A leucine in a loop of the target lies beside a glutamate, between a set of strands and within reach of a binder that also touches a helix. That mix of greasy, charged and backbone surfaces is the site for a nanobody against a HicA family toxin, from a type II toxin-antitoxin system of Myxococcota. Every structure here is a model, and every gain, loss or tie is calculated rather than measured.

Target: MTKKAKLLASIRNNPKDVRFDELVTVLEAVGFVRVRQSGSHAIYQHANHPLELVNLQATKDGKAKPYQVSQVIAVLDRCKLEL

Starting nanobody: QVQLVESGGGLVQAGGSLRLACIASGRTLNNYVIAWFRQAPGKEREFVAAIVWIGGLTYYGESVKGRFTISRDNAKNTVYLQMNRLKPEDTAVYFCAARDLDNTRLGSVDEYSFWGQGTQVTVSS

This is the structural model for those sequences.
Amino acid sequence: MTKKAKLLASIRNNPKDVRFDELVTVLEAVGFVRVRQSGSHAIYQHANHPLELVNLQATKDGKAKPYQVSQVIAVLDRCKLEL
Amino acid sequence: QVQLVESGGGLVQAGGSLRLACIASGRTLNNYVIAWFRQAPGKEREFVAAIVWIGGLTYYGESVKGRFTISRDNAKNTVYLQMNRLKPEDTAVYFCAARDLDNTRLGSVDEYSFWGQGTQVTVSS
Repeated sequence: MTKKAKLLASIRNNPKDVRFDELVTVLEAVGFVRVRQSGSHAIYQHANHPLELVNLQATKDGKAKPYQVSQVIAVLDRCKLEL
Repeated sequence: QVQLVESGGGLVQAGGSLRLACIASGRTLNNYVIAWFRQAPGKEREFVAAIVWIGGLTYYGESVKGRFTISRDNAKNTVYLQMNRLKPEDTAVYFCAARDLDNTRLGSVDEYSFWGQGTQVTVSS
């Protein structure tokens, strides 16, 4: 199991305690690209899933918002994106 | 809490152009995606185009890509749909809709919380 696959497994096991940079690492590893940064909003798009929008915002302590972690997990499952 | 009013529909010859407007009121749009859907008789609503208000990122349905352009006027709280090279297949009621930026599926009708009443576009051959 690769380092990024272990990271994704960790995120799935504890979605409430995920760092923003860890979530971005996984999102980029499966093919999402940051297409816009507007204020605190980082917006990601996937070339093979062009109508899936992922918006991420870090909290002040560098953690991802738990509901956005859950949304990313749902997007990965819906799109069958694996590491 | 967001009210949406469409305008600009009408009858146009195939190959022609039309510009729709969607005026939003009730609150600021910074955390919203504004989209156009269309519905032909006997068909389900189809995603046409969307714009993320903050930053202006745009998305298009495959059938309209390259022909339609979505844009916004921030000062007027208005979204435009410029429709070029219209085909009879573009005939539909066009709806403006709004959803929260934190939803993910841009083409899913059920993720849109606010809807306009629609404007008819008819493209004759």

Numbering runs sequentially along each chain. The nanobody's CDR2 lies against the target's strands around R36 and S38, while CDR3 spans the L51–L53 loop and the helix carrying Q71 and R78. Each variant is built on the current lead, initially the starting nanobody, and compared with it.

## An aromatic and a charge reversal

What does N31→Y + R105→D do? Computed binding goes down sharply. In CDR1, the tyrosine rests on the target's H41, which the asparagine only grazed. In CDR3, the arginine sat near the target's like-charged R78, but the aspartate meets another like charge, the target's E52. The binder's D102 also loses hydrogen bonds to the target's N55 and Y67.

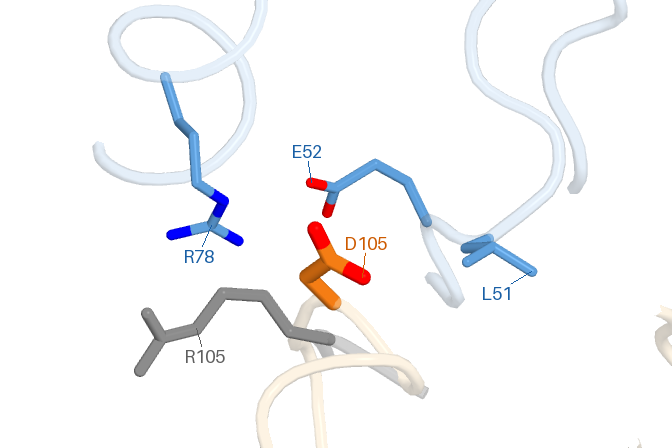
R105→D near target L51, E52 and R78, with the old side chain gray, the new one orange and target residues blue. The close-ups each come from a single predicted structure, whose polar contacts are dashed; some don't hold up in repeat predictions, and the text doesn't count them.

## A threonine in CDR3

How does D102→T fare? It is predicted to bind better and becomes the current lead. The aspartate hydrogen-bonded to the target's N55, Y67 and Q68, whereas threonine only brushes L53 and Q71. Its binder neighbor N103, however, now nestles against the target's L53 and V54. Giving up the acid may let the loop settle differently, or spare the cost of stripping water from a charge.

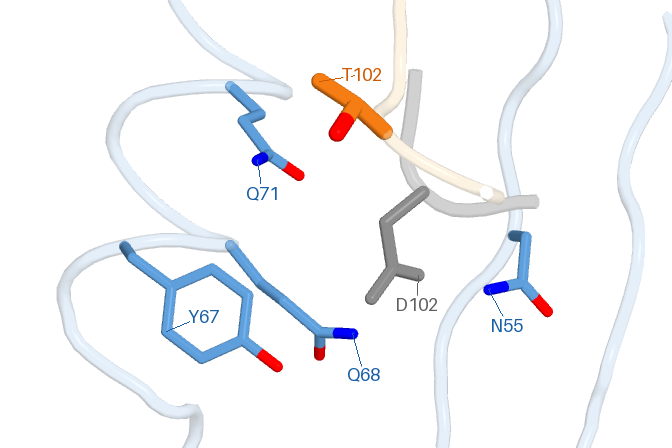
D102→T with target N55, Y67, Q68 and Q71.

## Arginine and serine

What comes of L57→R + N103→S? The variant underperforms badly in silico, with no reliable bound model. The binder's L57 lay on the target's V35, R36 and I43, a plausibly poor place for another positive charge. The binder's N103 hydrogen-bonded to the target's Q71 and N55 backbone, which serine may be too short to reach. Either substitution could be responsible.

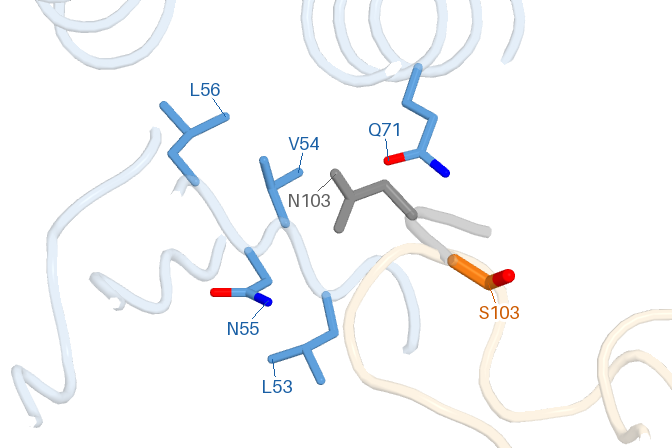
N103→S with target L53, V54, N55 and Q71.

## Methionine and histidine

And L57→M + Y59→H, both in CDR2? Predicted binding is much weaker, and again the model cannot place the nanobody with confidence. Methionine keeps the leucine's greasiness but is more flexible. Histidine replaces a tyrosine that only skimmed the target's I43, Q45 and P50–L53 loop. Those contacts hardly explain so large a drop.

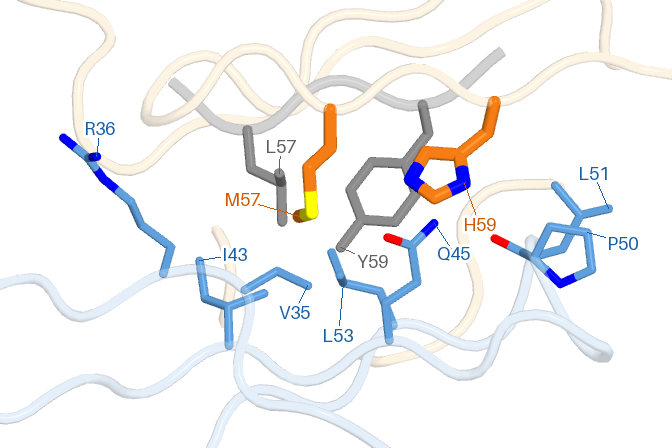
L57→M + Y59→H with target V35, R36, I43, Q45 and L51.

## Valine and proline

How does CDR2 respond to I54→V + G56→P? The calculation strongly disfavors the pair. The isoleucine leaned on the target's H41, while the shorter valine merely brushes S38. Proline grazes the target's R36 as glycine did, but may constrain the turn. The binder's N103 also loses its hydrogen bond to the target's N55 backbone.

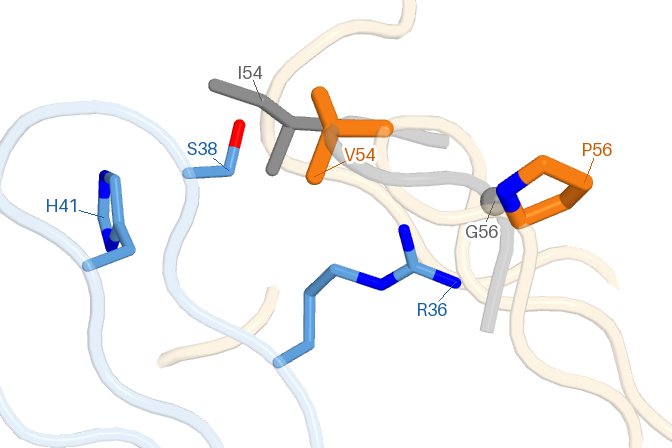
I54→V + G56→P with target R36, S38 and H41.

## Tryptophan and histidine

What about I54→W + Y59→H? This variant is predicted to bind far worse and yields no dependable pose. Tryptophan may be too bulky for the isoleucine's place against the target's H41. Yet both variants with H59 lack a reliable pose, so the histidine is also a suspect.

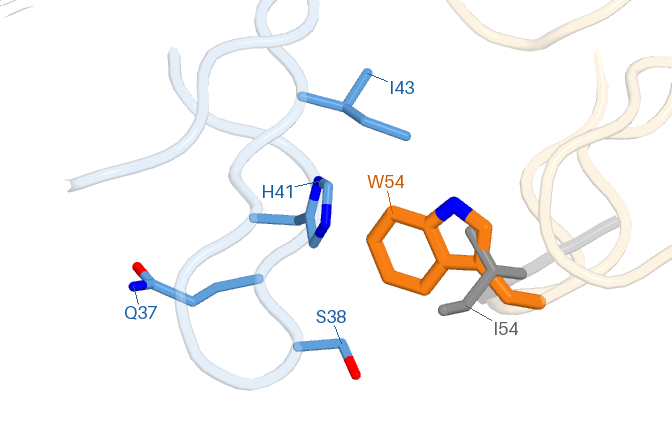
I54→W with target S38, H41 and I43.

## Isoleucine and tyrosine

What happens with T102→I + N103→Y in CDR3? Computed binding falls steeply. The isoleucine reaches the target's Y67 and makes a backbone hydrogen bond to Q71, more than threonine managed. The tyrosine, though, only grazes the target's L53 and Q71, and the asparagine's hydrogen bonds are gone. The binder's R105 also loses its salt bridge to the target's E52.

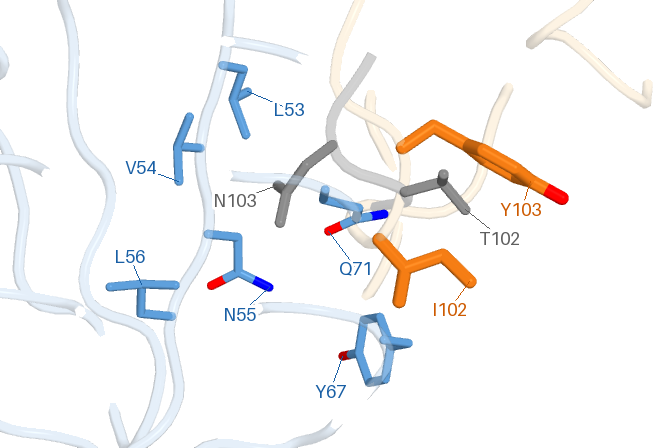
T102→I + N103→Y with target L53, V54, N55, Y67 and Q71.

## Branching near the backbone

How does Y59→T + L106→I compare? It underperforms by a wide margin in silico. In CDR3, isoleucine keeps the leucine's backbone hydrogen bond to the target's L51 and its packing on L51 and L53. Threonine, like the tyrosine, makes only glancing contacts. Elsewhere, the binder's I54 and L57 lose packing on the target's strands, suggesting that CDR2 shifts.

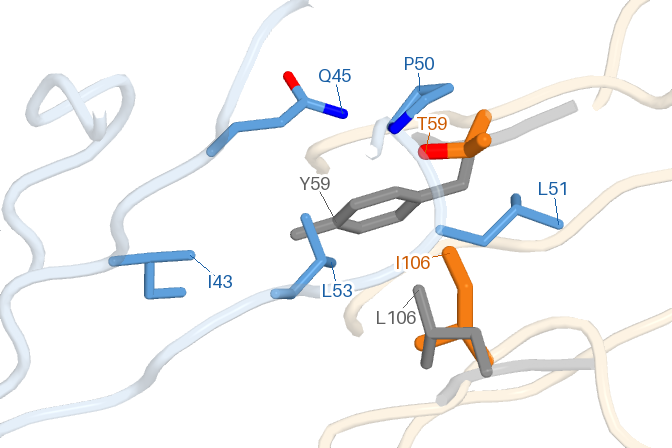
Y59→T + L106→I with target Q45, P50, L51 and L53.

## Adjacent tyrosines

What does the calculation make of T102→Y + N103→Y? It is heavily disfavored. Like the earlier isoleucine, the binder's Y102 gains contact with the target's Y67 and Q71, while Y103 again gives up the asparagine's hydrogen bonds. That shared loss is a likely cause, although neither variant isolates it.

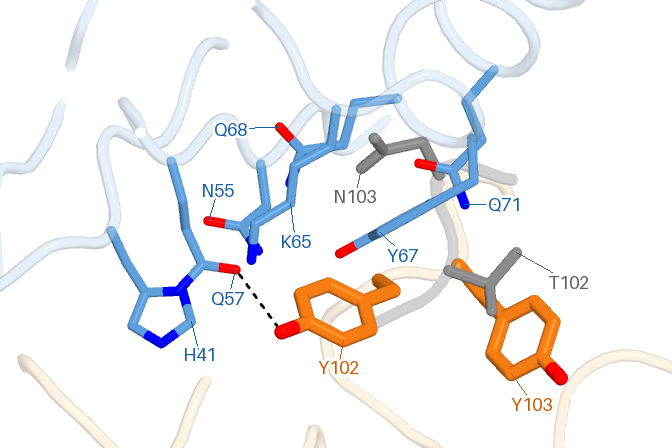
T102→Y + N103→Y with target N55, Y67, Q68 and Q71.

## Glutamine and alanine

Where does N31→Q + G55→A land? Predicted binding is far weaker. Glutamine loses the asparagine's faint touch on the target's H41. In CDR2, alanine keeps the glycine's backbone hydrogen bond to the target's R36 and adds packing there. Meanwhile, the binder's I54 slips off the target's H41, and N103 off L53 and V54. The local changes alone offer little explanation.

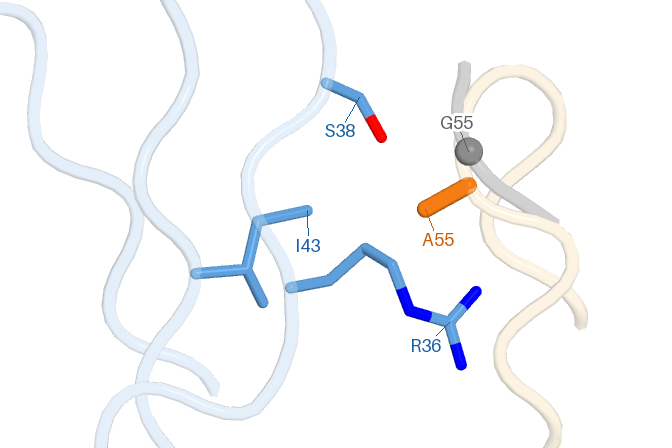
G55→A with target R36, S38 and I43.

## Replacing two glycines

What about G55→A + G107→N? This variant outperforms the current lead in silico and takes its place. Alanine preserves the backbone hydrogen bond to the target's R36. In CDR3, asparagine lies against the target's L51, where glycine had no steady contact. The added cover on that leucine may help, even as the binder's R105 loses its salt bridge. Since G55→A appears in both a loss and a gain, its own contribution is unclear.

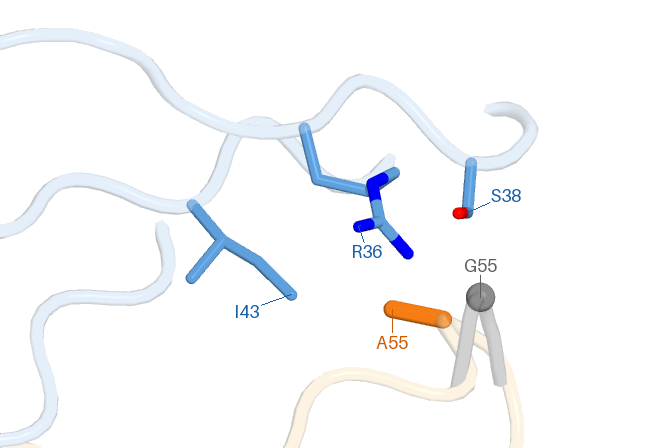
G55→A with target R36, S38 and I43.

## Aspartate and tyrosine

How does N31→D + L57→Y turn out? Computed binding goes up, making this the current lead. The aspartate has no steady contact, where asparagine grazed the target's H41. The tyrosine keeps the leucine's packing on the target's V35, R36 and I43 and extends to Q45, with a hydrogen bond. A ring with a polar tip suits that mixed surface, making it the likelier contributor. The binder's V52 also gains contact with the target's I43, and R105 regains its salt bridge.

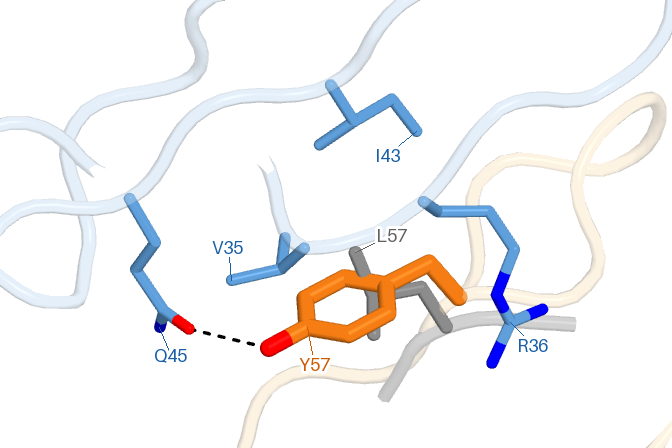
L57→Y with target V35, R36, I43 and Q45.

## A ring in the CDR2 turn

What does G56→Y do alone? Predicted binding is essentially unchanged, and the glycine stays. The tyrosine makes a backbone hydrogen bond to the target's R36, which glycine only brushed. Its ring finds no packing partner on the target, which may explain the tie.

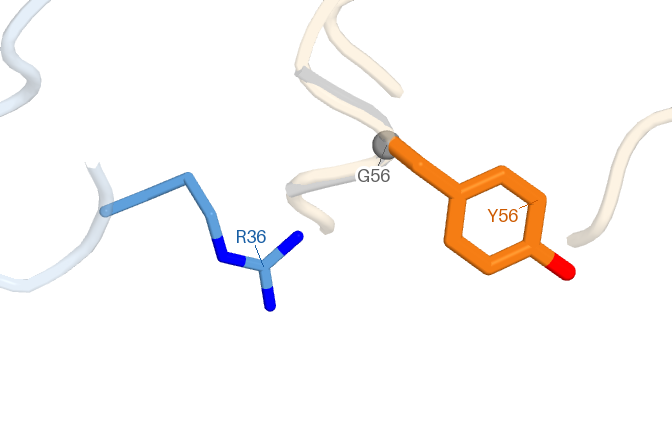
G56→Y with target R36.

## A charge in CDR1

What follows from V33→K? The calculation disfavors it severely and finds no trustworthy pose. Valine only just reached the target's L53, so lost contact explains little. A long, charged lysine may fit poorly beside that leucine or disturb the nanobody's own loops.

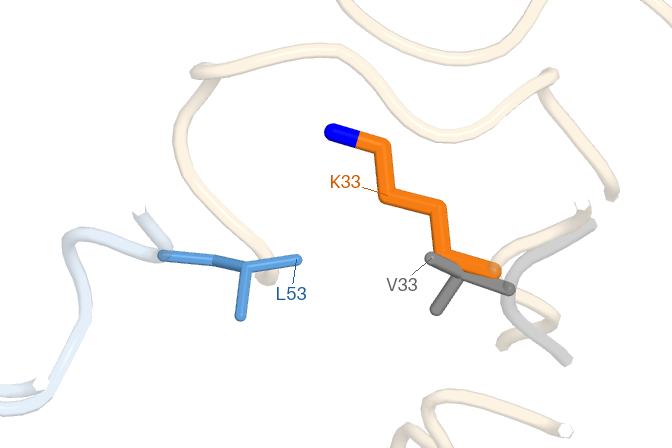
V33→K with target L53.

## A longer side chain in CDR2

How does A55→Q perform? It is predicted to bind worse. Glutamine retains the alanine's backbone hydrogen bond to the target's R36 and its contact with I43, and adds packing on R36. But the binder's neighboring I54 loses its hold on the target's S38 and H41, suggesting that the extra bulk displaces the turn.

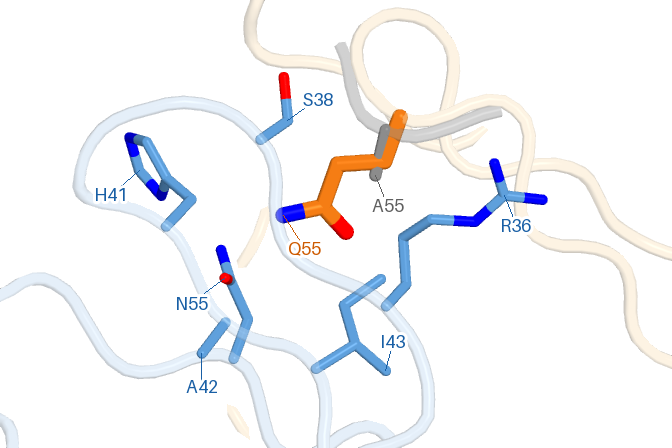
A55→Q with target R36, S38, H41 and I43.

## Phenylalanine in CDR3

What is the effect of L101→F? Computed binding goes down. The ring presses on the target's H41 and N55, which leucine barely reached. In exchange, the binder's Y59 leaves the target's L51, and R105 loses its salt bridge to E52. Filling this space may nudge the rest of the interface out of position.

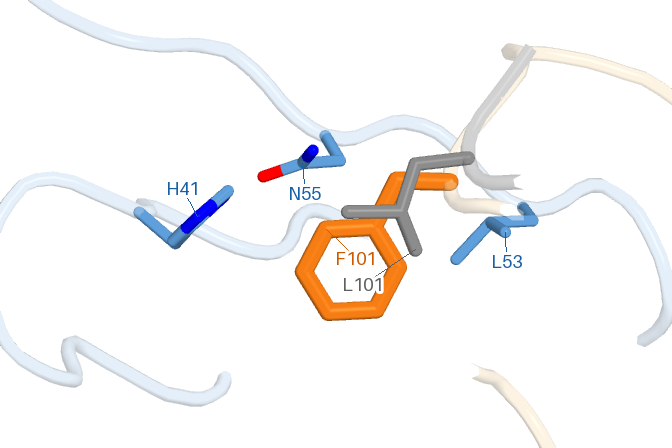
L101→F with target H41, L53 and N55.

## Glycine and arginine

What does A55→G + N103→R bring? Predicted binding is much weaker. Glycine keeps the backbone hydrogen bond to the target's R36 but loses the alanine's contact with I43. Arginine merely grazes the target's L53, abandoning the asparagine's hydrogen bonds to N55 and Q71. Earlier leads managed with glycine here, so the arginine is the likelier cause.

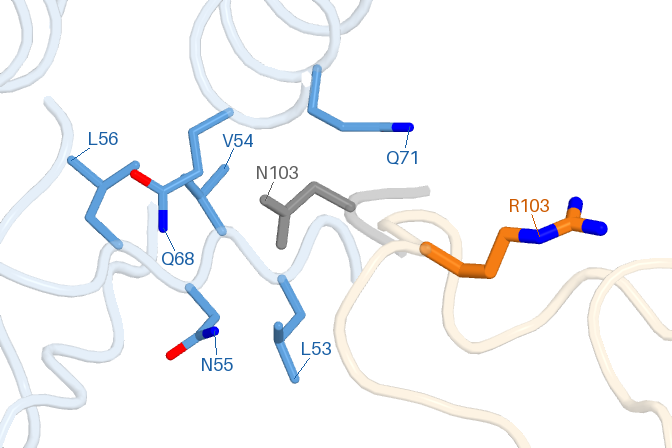
N103→R with target L53, V54, N55 and Q71.

## What this target wants

The best design carries N31→D + G55→A + L57→Y + D102→T + G107→N. It is predicted to bind far better than the starting nanobody, with a confidently modelled interface.

Final nanobody: QVQLVESGGGLVQAGGSLRLACIASGRTLNDYVIAWFRQAPGKEREFVAAIVWIAGYTYYGESVKGRFTISRDNAKNTVYLQMNRLKPEDTAVYFCAARDLTNTRLNSVDEYSFWGQGTQVTVSS

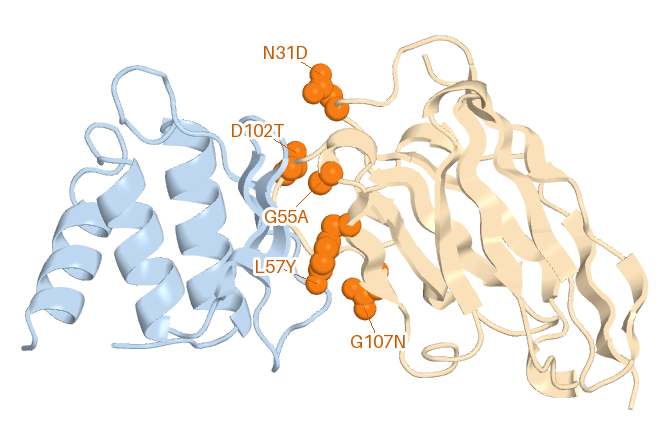
The final complex, with the target pale blue, the binder pale orange and side chains that differ from the start as orange spheres.

In CDR3, the predictions favor threonine over aspartate at 102, followed by a compact amide at 103. The binder's N103 hydrogen-bonds to the target's Q71 and N55 backbone, and every variant replacing it fares much worse, though always alongside another substitution. The binder's T104 and L106 pair backbone to backbone with the target's L53 and L51, and R105 forms a salt bridge with E52. The target's L51 is covered by the binder's framework F47 together with Y59, L106 and N107.

In CDR2, the predictions favor close packing on the strands: isoleucine at 54 against the target's H41, a small residue at 55 with its backbone bonded to R36, and tyrosine at 57 spanning V35, I43 and Q45. Position 56 tolerates a tyrosine without benefit.

The calculations argue against lysine at binder position 33, glutamine at 55 and phenylalanine at 101. Evidence from paired substitutions also cautions against replacing Y59 or putting an acid at 105. Here, an added contact can come at the expense of those that neighboring residues already make.